# Side-chain replacements in a minibinder against a DUF1320 protein

The target is a DUF1320 domain-containing protein from Alphaproteobacteria.

Target sequence: MPHYATLDDLVLAAGQEEINQIADRDGSGAPDPEAVEAALTRADSIINGYVAGRYALPLAEVPALVRTWAVAIARYSLHRYDLDKESRPRVDYEDAMRDLRDLAAGKVTLPIADGSQPAQAGGGTVMAAHPRRPRFSPEGWLR

Starting binder sequence: SAMEEFLEQLASAFYSNYLAMRDWAIEMYEEGDEDALDDFEDWLEEFLEFFAESYQAIVEEFQ

Co-folded model of the target and the binder:
Amino acid sequence: MPHYATLDDLVLAAGQEEINQIADRDGSGAPDPEAVEAALTRADSIINGYVAGRYALPLAEVPALVRTWAVAIARYSLHRYDLDKESRPRVDYEDAMRDLRDLAAGKVTLPIADGSQPAQAGGGTVMAAHPRRPRFSPEGWLR
Amino acid sequence: SAMEEFLEQLASAFYSNYLAMRDWAIEMYEEGDEDALDDFEDWLEEFLEFFAESYQAIVEEFQ
Repeated sequence: MPHYATLDDLVLAAGQEEINQIADRDGSGAPDPEAVEAALTRADSIINGYVAGRYALPLAEVPALVRTWAVAIARYSLHRYDLDKESRPRVDYEDAMRDLRDLAAGKVTLPIADGSQPAQAGGGTVMAAHPRRPRFSPEGWLR
Repeated sequence: SAMEEFLEQLASAFYSNYLAMRDWAIEMYEEGDEDALDDFEDWLEEFLEFFAESYQAIVEEFQ
């Protein structure tokens, strides 16, 4: 499965010079592919843990907001530790985590182009067709 | 059932997130972040409450 974000996405957000520094593991001045892969994988795992209660995974389409979250998490992760609380990578990371908690709580929704949020309807996507489905309100709906 | 599949998805994703955060906290601690493990424990407490709420919300949605 491809990651939510790519190395190119990280470079576009942070600039090549920053990425070269924070992802360098052997002193070469270039990003280490394994470090980048680990950071992107960590971001995917974190995001999935917050969205799984509201959306079927894998997401049918990955909205730009999800990519933005993945970039923020991976960028912050590559800095290792000890970032200033007011630094851009730390602020963006904290904003992404707050957005993820709000999404998980149902306060916001992903801007998905279709009604692909059938995971919230339960069998909708998997079972097809349950606007009339398992929702138990007046018994007439369950017929 | 569809509810069981969604609950399994939630549990699997939750566990993967737990592992990612735990491993990250260990890395930060080993690199000198003295607060990393305590911060992880605080995060985990809140995350477990979130899991319980998410689990219950799914059950209610499918009843």

All structures and outcomes here are computed predictions, and none has been confirmed by experiment.

## E31Q

The starting binder serves as the first parent. Its Glu31, in helix 1, lies against target Arg80 and Tyr81 and forms a salt bridge with the arginine. With E31Q, predicted binding deteriorates sharply, and no reliable pose emerges. Glutamine keeps glutamate's size but is neutral, suggesting that negative charge helps here.

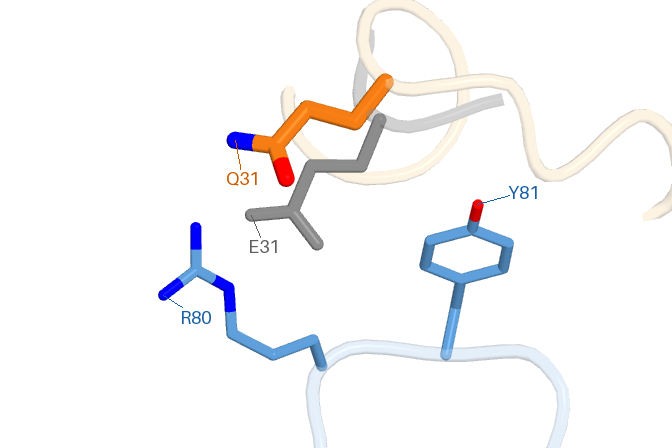
E31Q overlaid on the parent's pose near target Arg80 and Tyr81, with the old side chain gray, the new one orange and target residues blue. Here and below, any dashes link polar atoms that lie close in one sampled model; some don't hold up in repeat predictions, and the text doesn't count them.

## F50W

Binder Phe50, in helix 2, touches target Ala104. The F50W mutant is predicted to bind less strongly. Tryptophan keeps that contact and reaches target Tyr50, but the binder shifts and its Phe6 leaves target Ala119. The larger ring may fit only by displacing the binder.

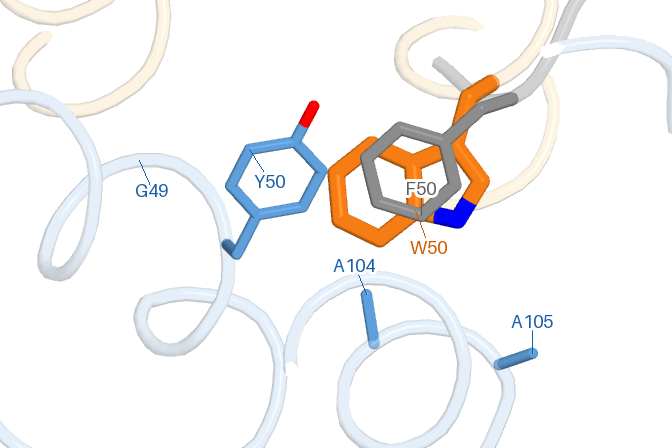
F50W with target Gly49, Tyr50, Ala104 and Ala105.

## N17V and E27W

In helix 1, binder Asn17 touches target Ile46 and Gly49 and hydrogen-bonds to the Ile46 backbone, while binder Glu27 forms a salt bridge with target Arg42. Together, N17V and E27W are expected to impair binding severely. The mutant cannot be placed with confidence. Neither new side chain can reproduce the old polar interaction, but their effects cannot be separated.

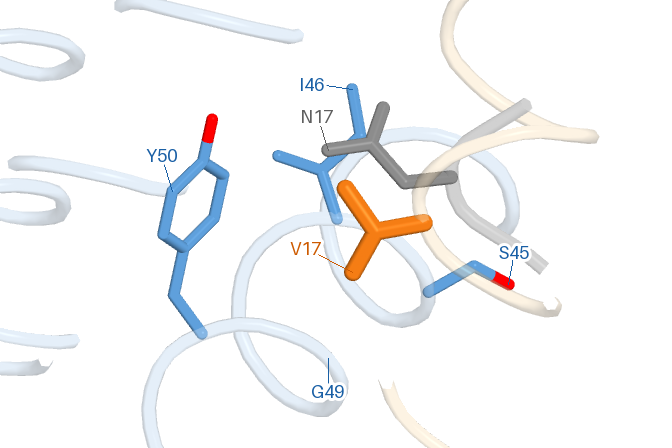
N17V with target Ser45, Ile46, Gly49 and Tyr50.

## W24Y

Binder Trp24, in helix 1, nestles among target Arg42, Ile46, Tyr76, Ser77 and Tyr93. Were the binder to take on W24Y, the expected result would be a large loss of binding. No dependable pose remains. Tyrosine's single ring is perhaps too small for a site that suits the broad indole.

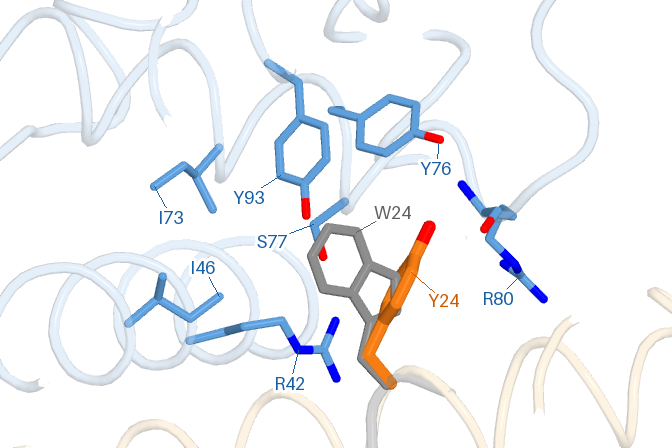
W24Y overlaid on the parent's pose among target Arg42, Ile46, Tyr76, Ser77 and Tyr93.

## E27I

E27I replaces the binder glutamate that pairs with target Arg42. Predicted binding falls far below the parent's. Isoleucine meets target Ile46 instead, in a different pose, so the charge pair likely helps to position helix 1.

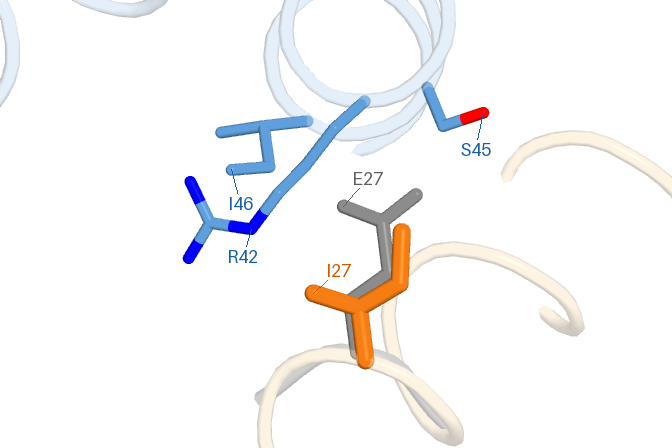
E27I near target Arg42, Ser45 and Ile46, with the parent overlaid on the mutant's pose.

## M28Q

Binder Met28, in helix 1, rests on target Tyr81. The M28Q mutant is expected to bind less strongly. Glutamine keeps the contact and adds a hydrogen bond to that tyrosine's backbone, but the pose shifts and binder Phe6 loses target Ala119. The new bond may not repay the cost of stripping water from an amide.

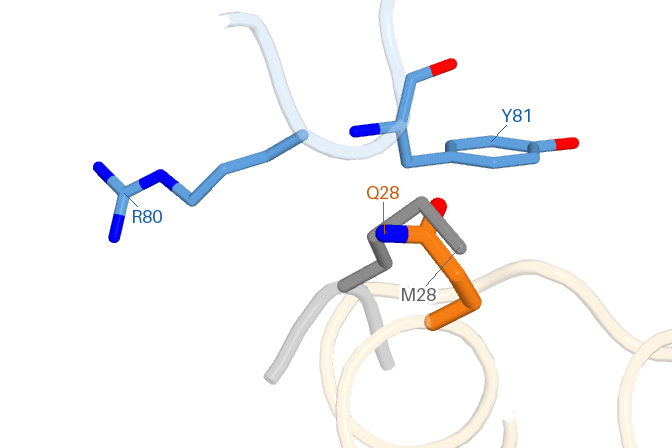
M28Q with target Arg80 and Tyr81.

## E61H

Binder Glu61, near the end of helix 2, only grazes target Gln120. E61H is predicted to impair binding greatly. The mutant has no trustworthy pose, a result that so faint an original contact does not explain.

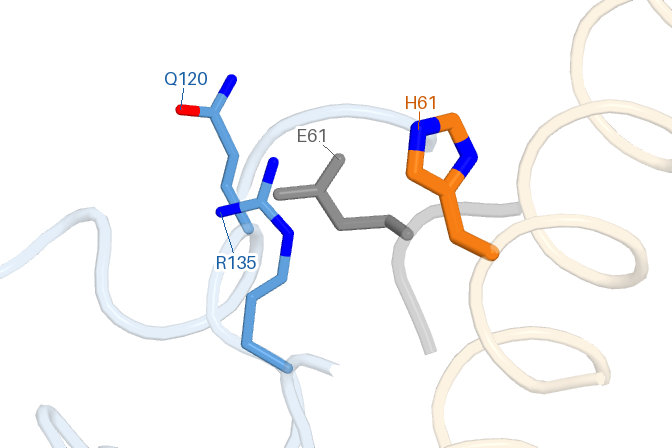
E61H overlaid on the parent's pose near target Gln120 and Arg135.

## F14M and E61Q

Binder Phe14, in helix 1, scarcely reaches target Gly49, and binder Glu61 brushes target Gln120. Were the binder to take on F14M and E61Q, predicted binding would improve. This mutant becomes the parent.

Met14 settles against target Gly49, while Gln61 touches target Ala119 and hydrogen-bonds to its backbone. The pose shifts, taking binder Phe6 off that alanine. The flexible methionine, the new hydrogen bond or both could account for the gain.

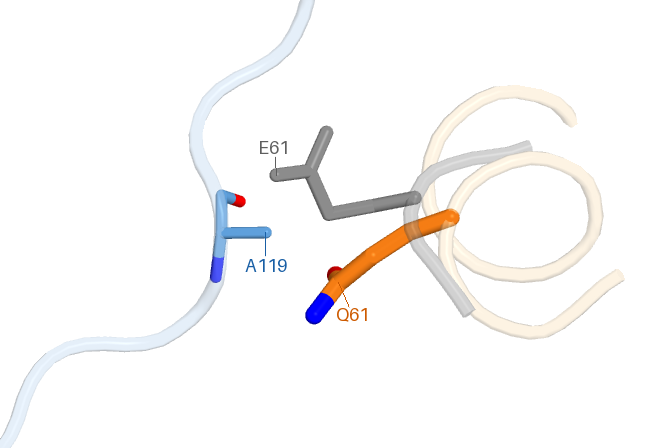
E61Q beside target Ala119, with the earlier binder overlaid on the mutant's pose.

## W24Y in the F14M/E61Q parent

Binder Trp24 still sits among target Arg42, Ile46, Tyr76, Ser77 and Tyr93. With W24Y, modelled binding deteriorates steeply, and the pose is again uncertain. The same result in two backgrounds supports a need for the larger ring.

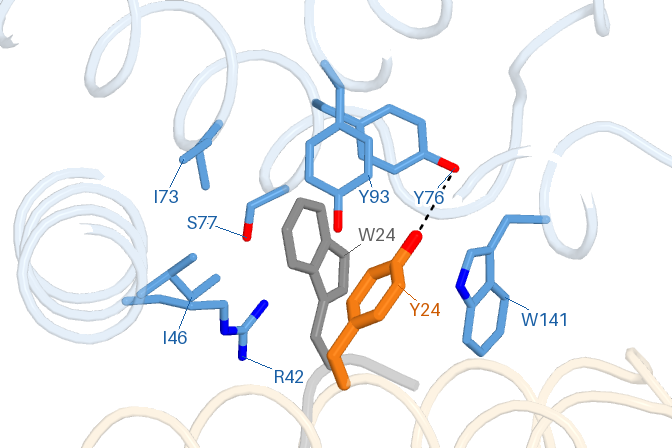
W24Y with target Arg42, Ile46, Tyr76, Ser77 and Tyr93.

## E31A and F40W

Binder Glu31 now touches target Arg80 and hydrogen-bonds to the backbone of target Tyr81. Binder Phe40, in helix 2, has no consistent partner on the target. The E31A/F40W mutant is predicted to bind much less strongly.

Ala31 retains the arginine contact but loses the hydrogen bond, and Trp40 gains no lasting contact. The shifted pose brings binder Asp33 and Asp35 near target Asp82, where like charges may repel. Neither replacement can be singled out.

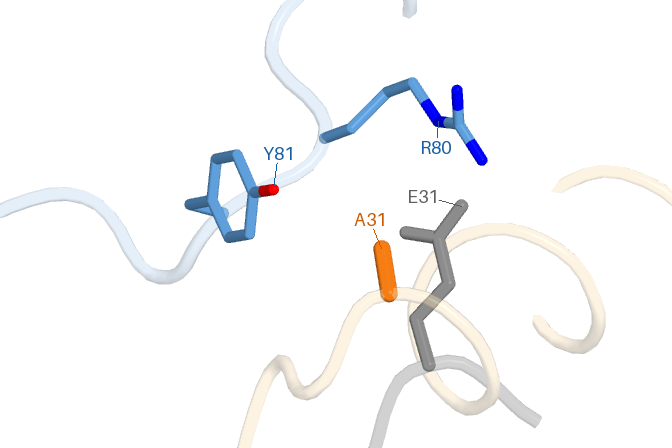
E31A with target Arg80 and Tyr81.

## E41L

Binder Glu41, in helix 2, makes no persistent contact with the target. E41L makes no appreciable difference to computed binding and is not kept. Leucine likewise finds no partner, which may explain the tolerance.

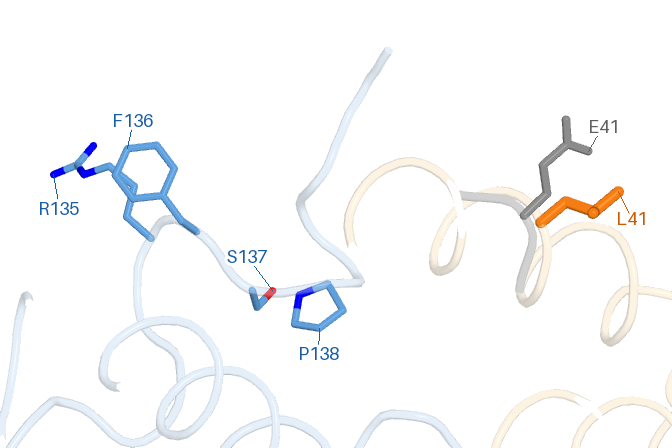
E41L with target Arg135, Phe136, Ser137 and Pro138.

## N17Y

Binder Asn17 lies against target Ser45, Ile46 and Gly49, hydrogen-bonding to the Ile46 backbone. Adopting N17Y would bring a large predicted loss of binding. In a different pose, tyrosine touches target Ser45, Asn48 and Leu57 and hydrogen-bonds to Asn48. Its ring is likely too bulky for the space between the helices.

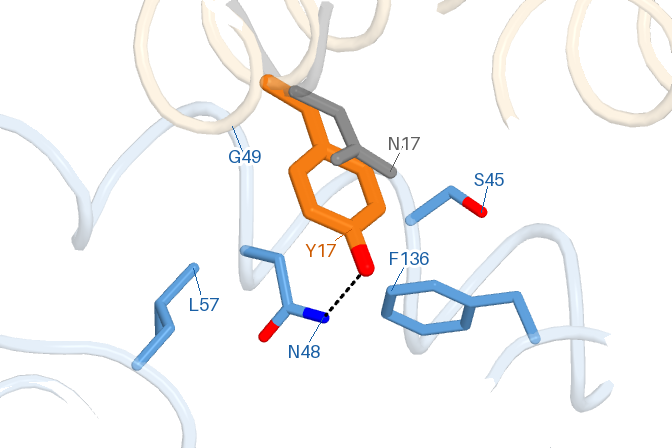
N17Y near target Ser45, Asn48, Gly49 and Leu57, with the parent overlaid on the mutant's pose.

## A13S

Binder Ala13, in helix 1, touches target Asn48. With A13S, predicted binding holds roughly steady, and the parent is retained. Serine preserves the contact despite a shift in pose, suggesting that either small side chain fits.

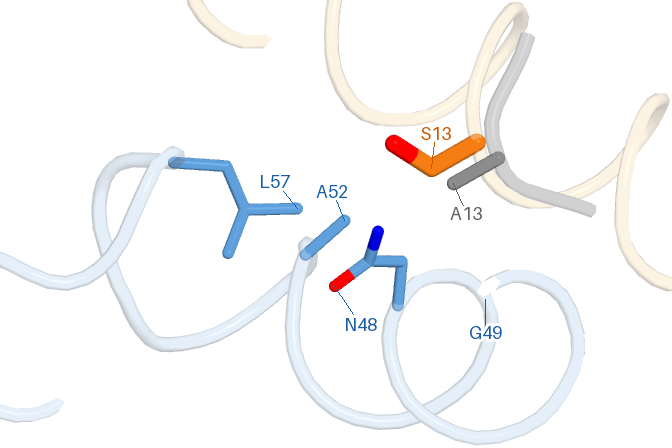
A13S with target Asn48, Gly49, Ala52 and Leu57.

## G32I and D33Y

In the binder's loop, Gly32 skims target Tyr81 and Asp33 leans on it. The G32I/D33Y mutant is expected to bind far less strongly. No convincing pose is found. Glycine and aspartate often suit tight turns, so either bulky replacement might distort the loop.

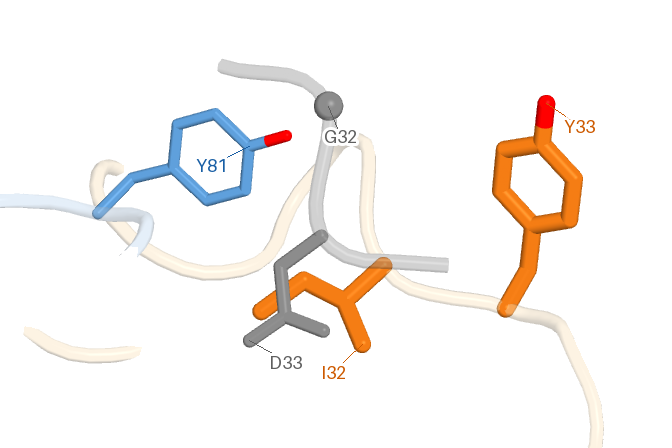
G32I and D33Y overlaid on the parent's pose beside target Tyr81.

## F6R

Binder Phe6, early in helix 1, rests on target Pro118 in this parent. F6R is predicted to improve binding and is carried forward.

Arginine hydrogen-bonds to the backbone of target Ala52. As the pose shifts, binder Gln9 gives up its bonds to the backbone of target Ala52 and Tyr55 and its contact with Ala56. A long hydrogen-bond donor may suit this edge better than a ring, though the contacts alone do not explain why the trade pays.

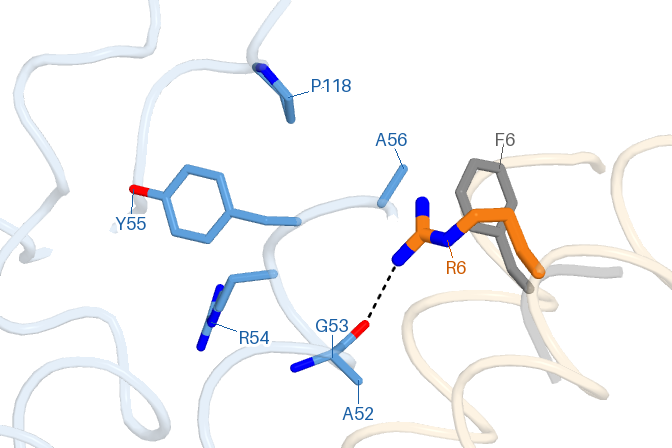
F6R with target Ala52, Tyr55, Ala56 and Pro118.

## M14S

Binder Met14 lies against target Gly49. Were the binder to take on M14S, the expected result would be stronger binding. The replacement is kept.

Serine hardly reaches the glycine, the pose shifts, and binder Asn17 loses its hydrogen bond to target Ile46. These losses do not explain the gain, but a smaller side chain may let the helices sit together more comfortably.

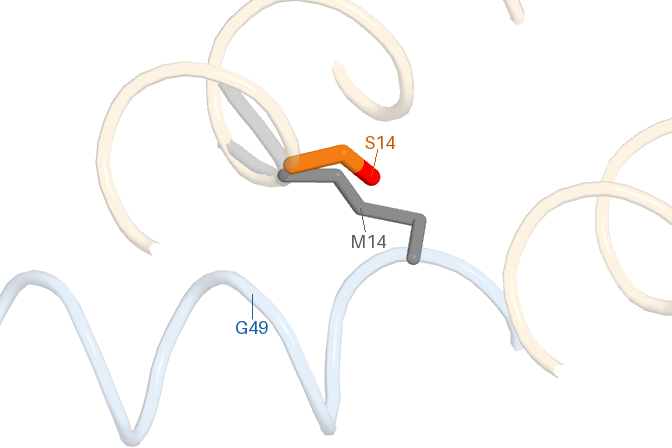
M14S beside target Gly49, with the earlier binder overlaid on the mutant's pose.

## F6R, F14S and E61Q together

The best design carries F6R, F14S (by way of methionine) and E61Q. It is predicted to bind far better than the start, with a confidently modelled interface.

Final sequence: SAMEERLEQLASASYSNYLAMRDWAIEMYEEGDEDALDDFEDWLEEFLEFFAESYQAIVEQFQ

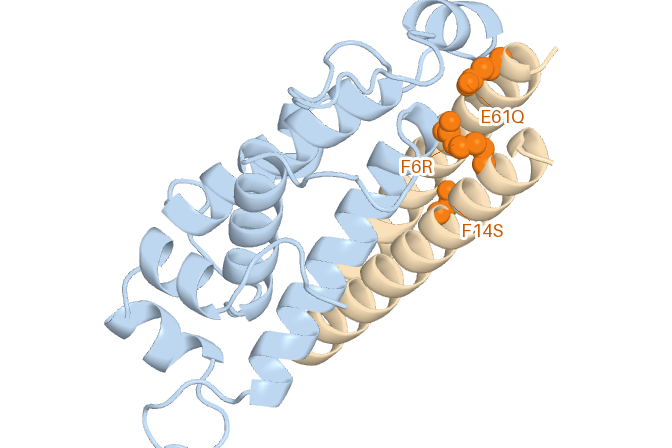
The final complex, with the target pale blue, the binder pale orange and the F6R, F14S and E61Q side chains as orange spheres.

## What this target wants from a binder

The predictions favor an interface built mainly on binder helix 1. Trp24 supplies a large aromatic ring to the site around target Ile46, Tyr76 and Tyr93. Binder Glu27 and Glu31 offer negative charge near target Arg42 and Arg80, although only Glu27 retains its salt bridge in the final design. Binder Met28 gives target Tyr81 a nonpolar partner.

Opposite target Asn48 and Gly49, compact binder residues are favored: alanine or serine at 13, serine at 14 and asparagine at 17. At position 6, arginine reaching the target backbone is preferred to phenylalanine. From helix 2, binder Trp43, Phe47 and Phe50 gather around target Tyr50. Binder Gln61 meets target Ala119, though its own contribution is untested.

The predictions argue against tyrosine at binder positions 17 and 24, neutralizing 27 or 31, glutamine at 28, tryptophan at 50, histidine at 61, and a bulky pair in the loop. Added contacts alone are a poor guide, since several mutants gain them while losing predicted binding.